# Tuning a nanobody against a plant Arf-GAP domain-containing protein

The starting design is a nanobody that rests its three CDR loops and some adjoining framework against an Arf-GAP domain-containing protein from flowering plants (Mesangiospermae).

Starting design: EVQLVESGGGLVQPGGSLRLSCAASGFTFSSYYMGWFRQAPGQEREFVAAIYSDGGIGDYSDSAEGRFTISRDNAKNTVYLQMNSLKPEDTGVYFCARKPPGGSARAYDVWGQGTQVTVSS

Target: MKRKVEEDEKNEKIVRNLMKLPSNRRCINCNSQGPQYVCTNFSTFVCATCSGIHREFSHRVKSVSMATFTAEDVAALRECGNEVINHQLPNRQTQLIIF

Predicted complex (target, then binder):
């Protein structure tokens, strides 16, 4: 059935639009430009290097270009993202713990 | 002619391991992303793992995460799937597939014939 493919493509577009928000253009962990991965444990955008570290901590990481996103993933990213996490963790020491 | 040929499947006991290989020919392997998919009888084909052209990890399905490892050797035009801690629900035909770097996450354009993996006590 074509319904799952259409849902995946819709969700992919939503995630790519969320990547355009200013706070999501920088890795939450190291502040590098242009993160291309999502850590679904925290609903954050992360760079390739930090995504590898998340995987070492058994966190779930999805590449924006190669993974599919569920409706639940998208809902969490809309409500959270890097901006919300930055506000919940107001100093740099707590950002290092978000792994 | 572009071809992907899987091998390494077989019968294994629960908890066992298998390493699948996918030999690529007829195209510039190092320019493409690669993925593994599987299909159980009576089920739709499902995503397992994907890898970038340079070997960076693209994604794992929830069922593969922590148990399977995708890798590639661009000198040998081969992509691999190391499967550990196998369960009966991993039984199925495993396909490798080629993905151009552009396009959507599911835009795989060439598929292998598959290799059978059976996990049974």

Numbering runs sequentially along each chain, not by an antibody scheme. Binder residues Tyr33, Ala50, Tyr52 and Ala105 gather around target Met66. The binder's Asp59, Asp62 and Glu65 form salt bridges with target Arg60, and Glu65 also pairs with target Arg55. All structures and binding outcomes here are computed predictions, not measurements.

Each round mutates the parent sequence, meaning the best design so far, and is compared with it.

## Round 1: Tyr52→Val + Ser104→Gly + Arg106→Asn

What do smaller side chains in CDR2 and CDR3 do?

Result: They are expected to hurt greatly. Valine cannot make Tyr52's hydrogen bonds to target Ser63 and Ser65, but the variant has no reliable pose, and no single mutation can be blamed.

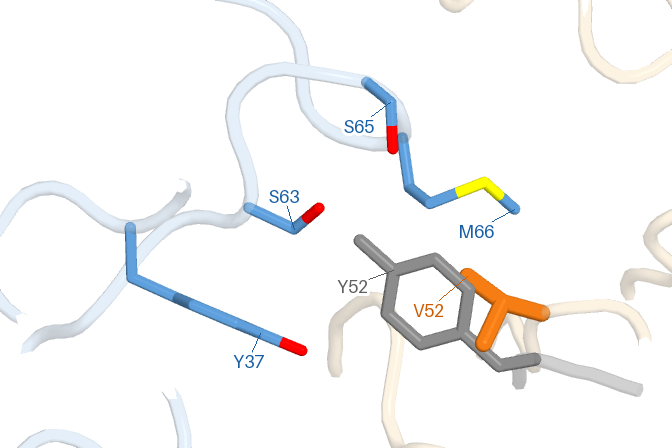
Tyr52→Val, with the old side chain gray, the new one orange, and target Tyr37, Ser63, Ser65 and Met66 blue. Each close-up shows one of several predicted models, with close polar atoms joined by dashes; the description keeps to bonds found in a majority of the models.

## Round 2: Tyr52→Phe + Lys99→Ala + Ser104→Asp

What if position 52 keeps its ring while CDR3 becomes more acidic?

Result: This is expected to hurt badly. Phenylalanine lacks the hydroxyl for bonding to the target serines, though with the pose uncertain, the charge changes could matter as much.

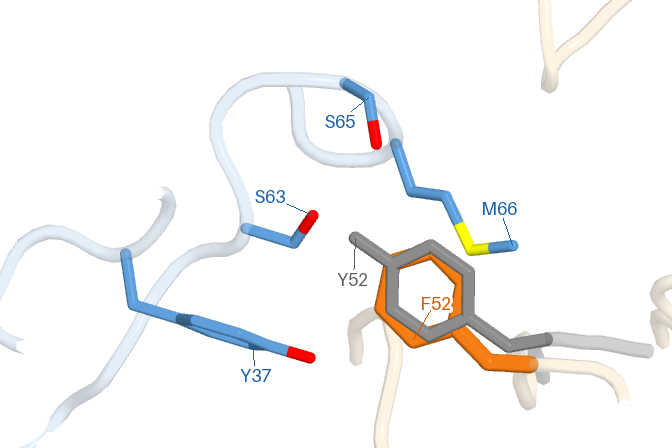
Tyr52→Phe beside target Tyr37, Ser63, Ser65 and Met66.

## Round 3: Lys99→Glu + Ala105→Gln + Arg106→Asn

How does a set confined to CDR3 fare?

Result: Predicted binding suffers heavily. In the parent sequence, Ala105 touches target Met66 and Arg106 lies against target Thr68. Disturbing them may contribute, but the new contacts are unclear.

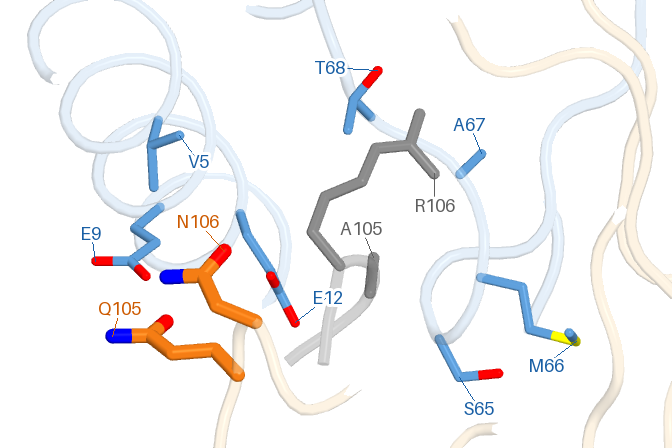
Ala105→Gln + Arg106→Asn overlaid on the parent pose, near target Glu12, Met66 and Thr68.

## Round 4: Tyr52→Ser + Ser104→Lys + Tyr108→Val

What follows from replacing two tyrosines and adding a lysine?

Result: The trio is expected to hurt severely. Tyr108 has no steady target contact, so losing Tyr52's ring against target Met66 is a likelier cause, although no dependable structure confirms it.

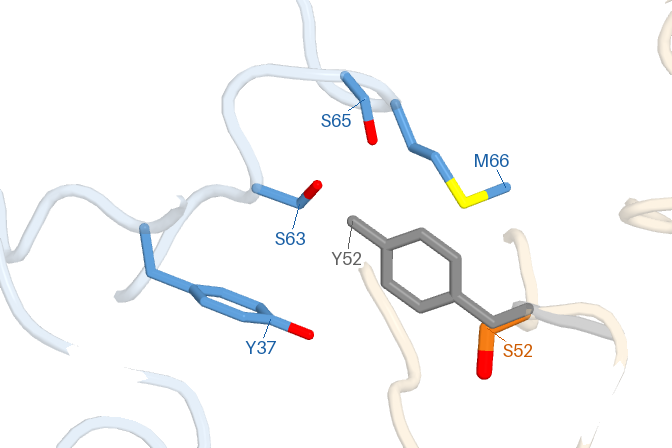
Tyr52→Ser overlaid on the parent pose, near target Ser63, Ser65 and Met66.

## Round 5: Tyr33→Ile

How does an aliphatic side chain fare in CDR1?

Result: It is expected to hurt greatly. Tyr33 leans on target Met66, and the variant cannot be placed reliably. With these neighbors, hydrophobicity alone seems insufficient.

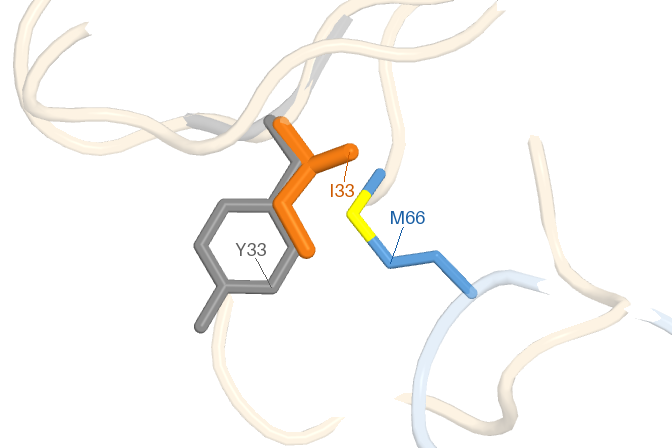
Tyr33→Ile overlaid on the parent pose, near target Met66.

## Round 6: Asp59→Ser

What does removing a CDR2 charge do?

Result: A large loss of binding is predicted. Asp59 pairs with target Arg60 and touches target Ala67. The new pose is uncertain, but neutral serine cannot form that salt bridge, a plausible cause.

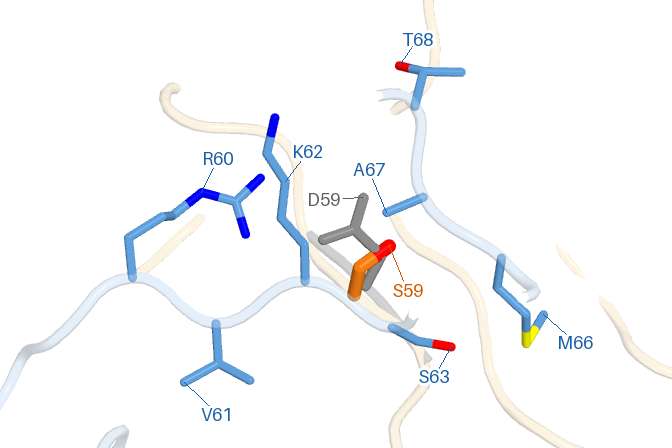
Asp59→Ser overlaid on the parent pose, near target Arg60 and Ala67.

## Round 7: Lys99→Ala

What happens when this CDR3 lysine alone is trimmed?

Result: Trimming is expected to hurt badly. Lys99 only grazes target Ser65, so its contacts do not explain the loss. It may support the loop's shape.

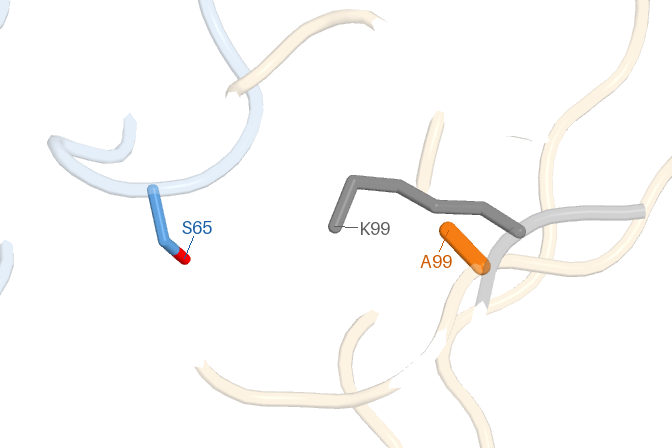
Lys99→Ala beside target Ser65.

## Round 8: Lys99→Asn

How does a polar amide fare at the same position?

Result: Asparagine is expected to hurt, though less than alanine. No trustworthy pose emerges, but polarity apparently cannot replace lysine's length or charge.

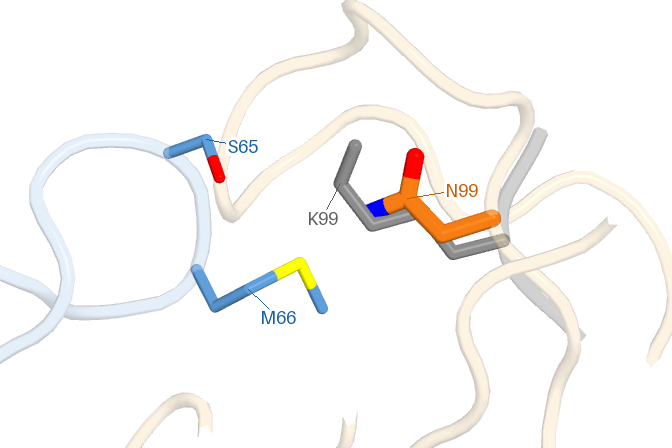
Lys99→Asn beside target Ser65 and Met66.

## Round 9: Gly55→Asp

What if a CDR2 glycine becomes acidic?

Result: Predicted binding falls sharply. Gly55 makes no lasting target contact that would explain this. The loop may need glycine's backbone freedom or tolerate extra charge poorly.

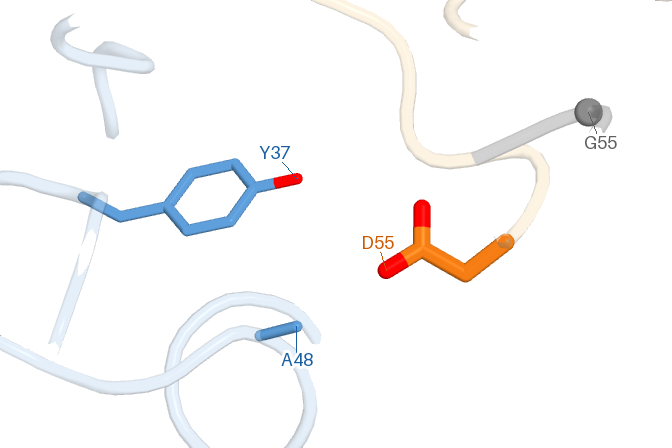
Gly55→Asp overlaid on the parent pose, near target Tyr37 and Ala48.

## Round 10: Ile57→Trp

What does a large aromatic do here in CDR2?

Result: It is expected to hurt severely. Ile57's backbone hydrogen-bonds to target Tyr37. Tryptophan's bulk might displace that backbone, though its placement is unresolved.

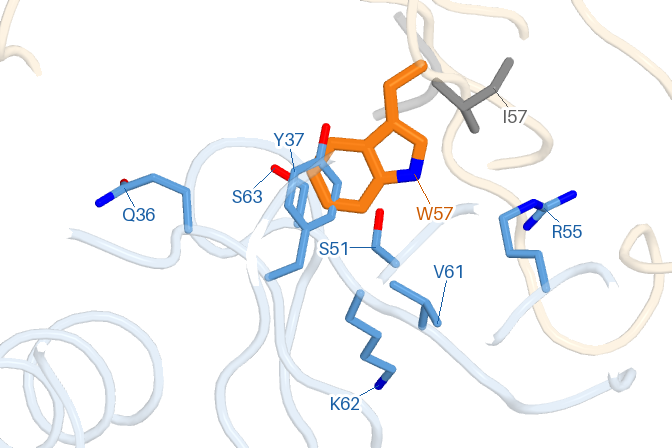
Ile57→Trp overlaid on the parent pose, near target Tyr37, Arg55 and Ser63.

## Round 11: Tyr33→Trp

Does a larger CDR1 ring help or hurt?

Result: It is expected to hurt, less severely than isoleucine. Tryptophan may fit target Met66 less well than tyrosine does, but the modelled complex is too uncertain to tell.

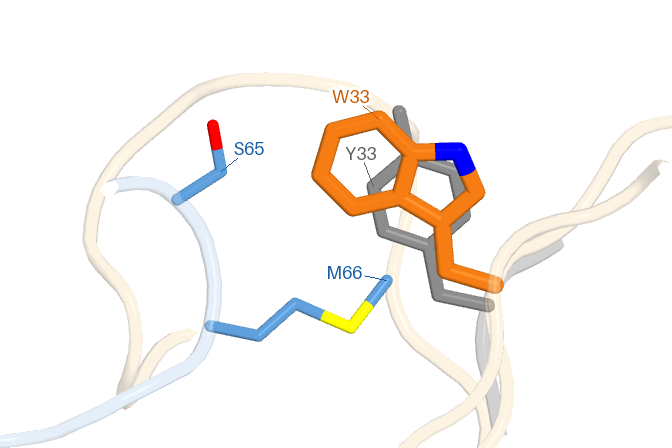
Tyr33→Trp beside target Ser65 and Met66.

## Round 12: Ala50→Met + Ser104→Val + Arg106→His

How do two hydrophobic replacements and a histidine fare?

Result: Together they are expected to hurt greatly. Ala50 already touches target Met66, so methionine may crowd it. Without a credible pose, the CDR3 mutations remain equally suspect.

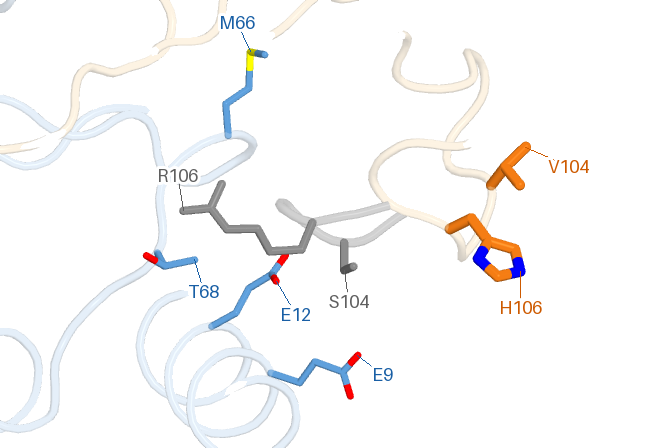
Ser104→Val + Arg106→His overlaid on the parent pose, near target Glu9, Glu12, Met66 and Thr68.

## Round 13: Ser104→Tyr

What does a large aromatic do here in CDR3?

Result: It is expected to help. Serine merely brushes target Glu12 and Ser65, whereas tyrosine lies against Glu9, Glu12 and Lys13 of a target helix and hydrogen-bonds to Lys13. A ring with a polar tip suits such residues, which have carbon stems and charged ends. The gain apparently outweighs a lost salt bridge between binder Glu65 and target Arg60. Tyr104 joins the parent sequence.

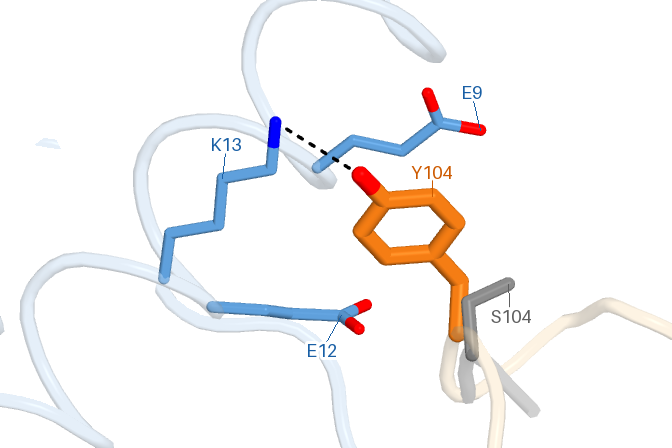
Ser104→Tyr beside target Glu9, Glu12 and Lys13.

## Round 14: Tyr33→Ser + Ala50→Val + Ala105→Tyr

What if bulk shifts from CDR1 to the other loops?

Result: The shift is expected to hurt badly. All three original residues touch target Met66, so their shared fit is probably disrupted, though the new arrangement is unknown.

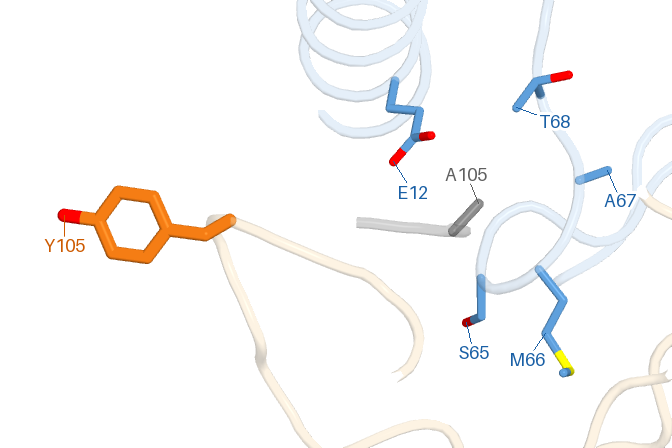
Ala105→Tyr overlaid on the parent pose, near target Glu12, Met66 and Ala67.

## Round 15: Tyr104→Val

How does a compact hydrophobic residue compare at 104?

Result: A steep drop in binding is predicted. The pose becomes doubtful, plausibly because valine lacks both tyrosine's reach along the helix and a hydroxyl for target Lys13.

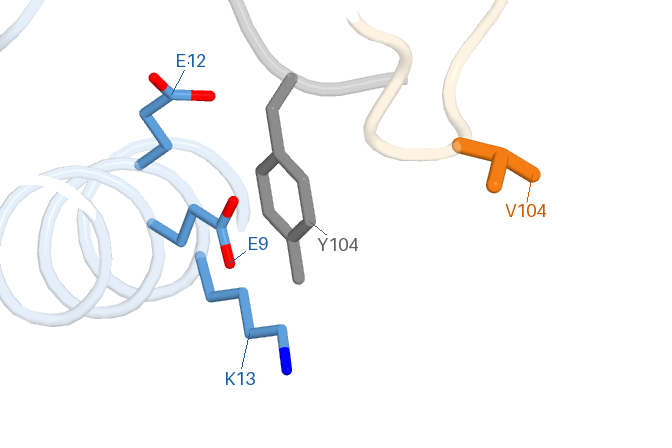
Tyr104→Val overlaid on the parent pose, near target Glu9, Glu12 and Lys13.

## Round 16: Tyr33→Phe

What does removing only this hydroxyl do?

Result: Its removal is expected to hurt greatly. Phenylalanine could in principle keep the packing against target Met66, so the known contacts leave this unexplained.

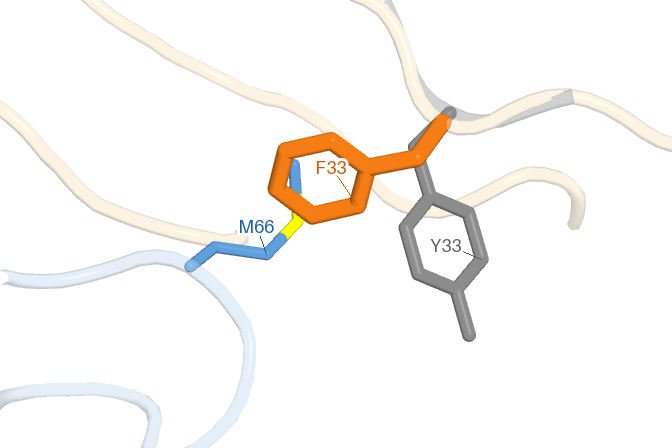
Tyr33→Phe overlaid on the parent pose, near target Met66.

## Round 17: Gly56→Asn

What if a CDR2 glycine gains an amide side chain?

Result: The mutation is expected to help, and it is carried forward. Glycine has no steady target contact, while asparagine lightly touches target Tyr37 and Ala48. Such faint contact hardly explains the gain, so loop shape may contribute.

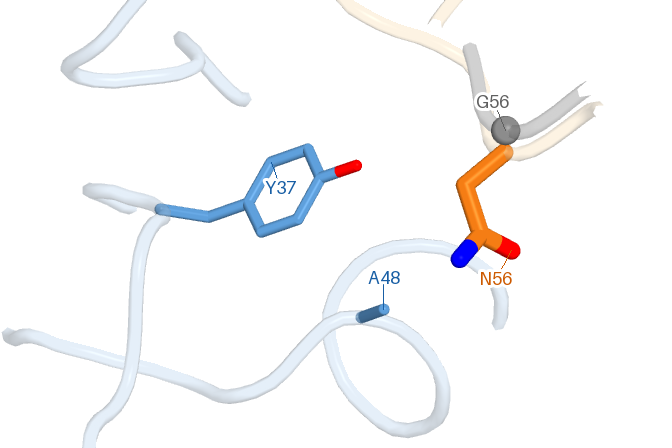
Gly56→Asn beside target Tyr37 and Ala48.

## Round 18: Tyr33→Ile + Tyr52→Asp + Asp54→Asn

What follows from replacing two tyrosines and moving a CDR2 charge?

Result: The combination is expected to help, and all three mutations enter the parent sequence. Ile33 and Asp52 still touch target Met66, although Tyr52's contacts with target Tyr37, Ser63 and Ser65 disappear. Position 54 has no steady contact before or after. Elsewhere, binder Asn56 settles against target Ala48, and binder Glu65 regains its salt bridge to target Arg60.

Smaller side chains may let CDR2 reseat. Tyr33→Ile alone is unfavorable in round 5, so context seems to matter, and no single mutation earns the credit.

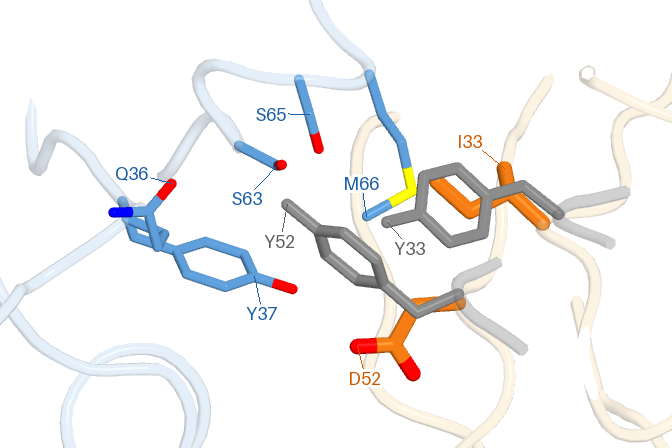
Tyr33→Ile + Tyr52→Asp beside target Tyr37, Ser63, Ser65 and Met66.

## Round 19: Ala50→Ile

How does a larger hydrophobic residue fare at the start of CDR2?

Result: It is expected to hurt severely. Isoleucine touches target Met66 as alanine does, but binder Asn56 loses its packing against target Ala48, suggesting that the bulk shifts the loop.

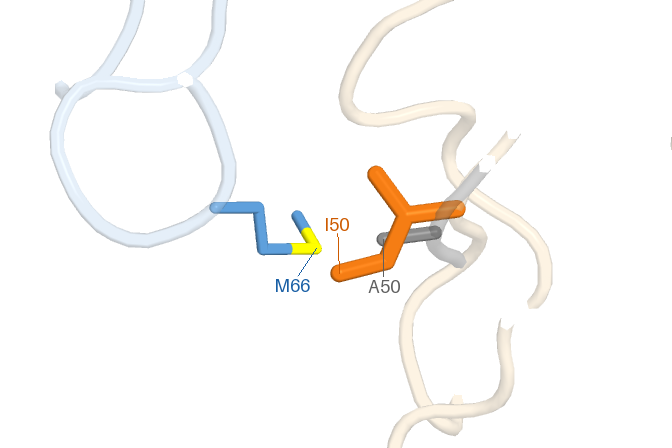
Ala50→Ile beside target Met66.

## The final design and what the target wants

The best design comes from round 18 and carries Tyr33→Ile + Tyr52→Asp + Asp54→Asn + Gly56→Asn + Ser104→Tyr. It is predicted to bind far better than the start, with a confidently modelled interface.

Final sequence: EVQLVESGGGLVQPGGSLRLSCAASGFTFSSYIMGWFRQAPGQEREFVAAIDSNGNIGDYSDSAEGRFTISRDNAKNTVYLQMNSLKPEDTGVYFCARKPPGGYARAYDVWGQGTQVTVSS

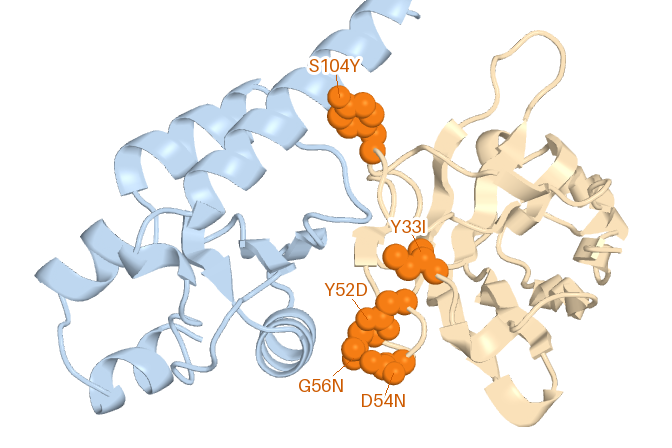
The final complex, with the target pale blue, the binder pale orange, and side chains that differ from the start as orange spheres.

The predictions favor a close fit around target Met66, supplied by binder Ile33, Asp52 and the small Ala50 and Ala105. Ile33 and Asp52 are supported only as a set with Asn54. They also favor acidic binder residues at 59, 62 and 65 facing target Arg60 and Arg55, tyrosine at 104 along the target helix, and asparagine at 56 beside target Ala48. Backbone hydrogen bonds from binder Ile57 and Gly58 reach target Tyr37 and Ser63, while binder Arg106 hydrogen-bonds to target Thr68 and the Met66 backbone.

On the binder, the predictions argue against extra bulk at 50 or 57, losing the charge at 59, valine at 104, and isolated swaps of Tyr33. They also favor keeping Gly55 and Lys99, even though these make little or no contact with the target.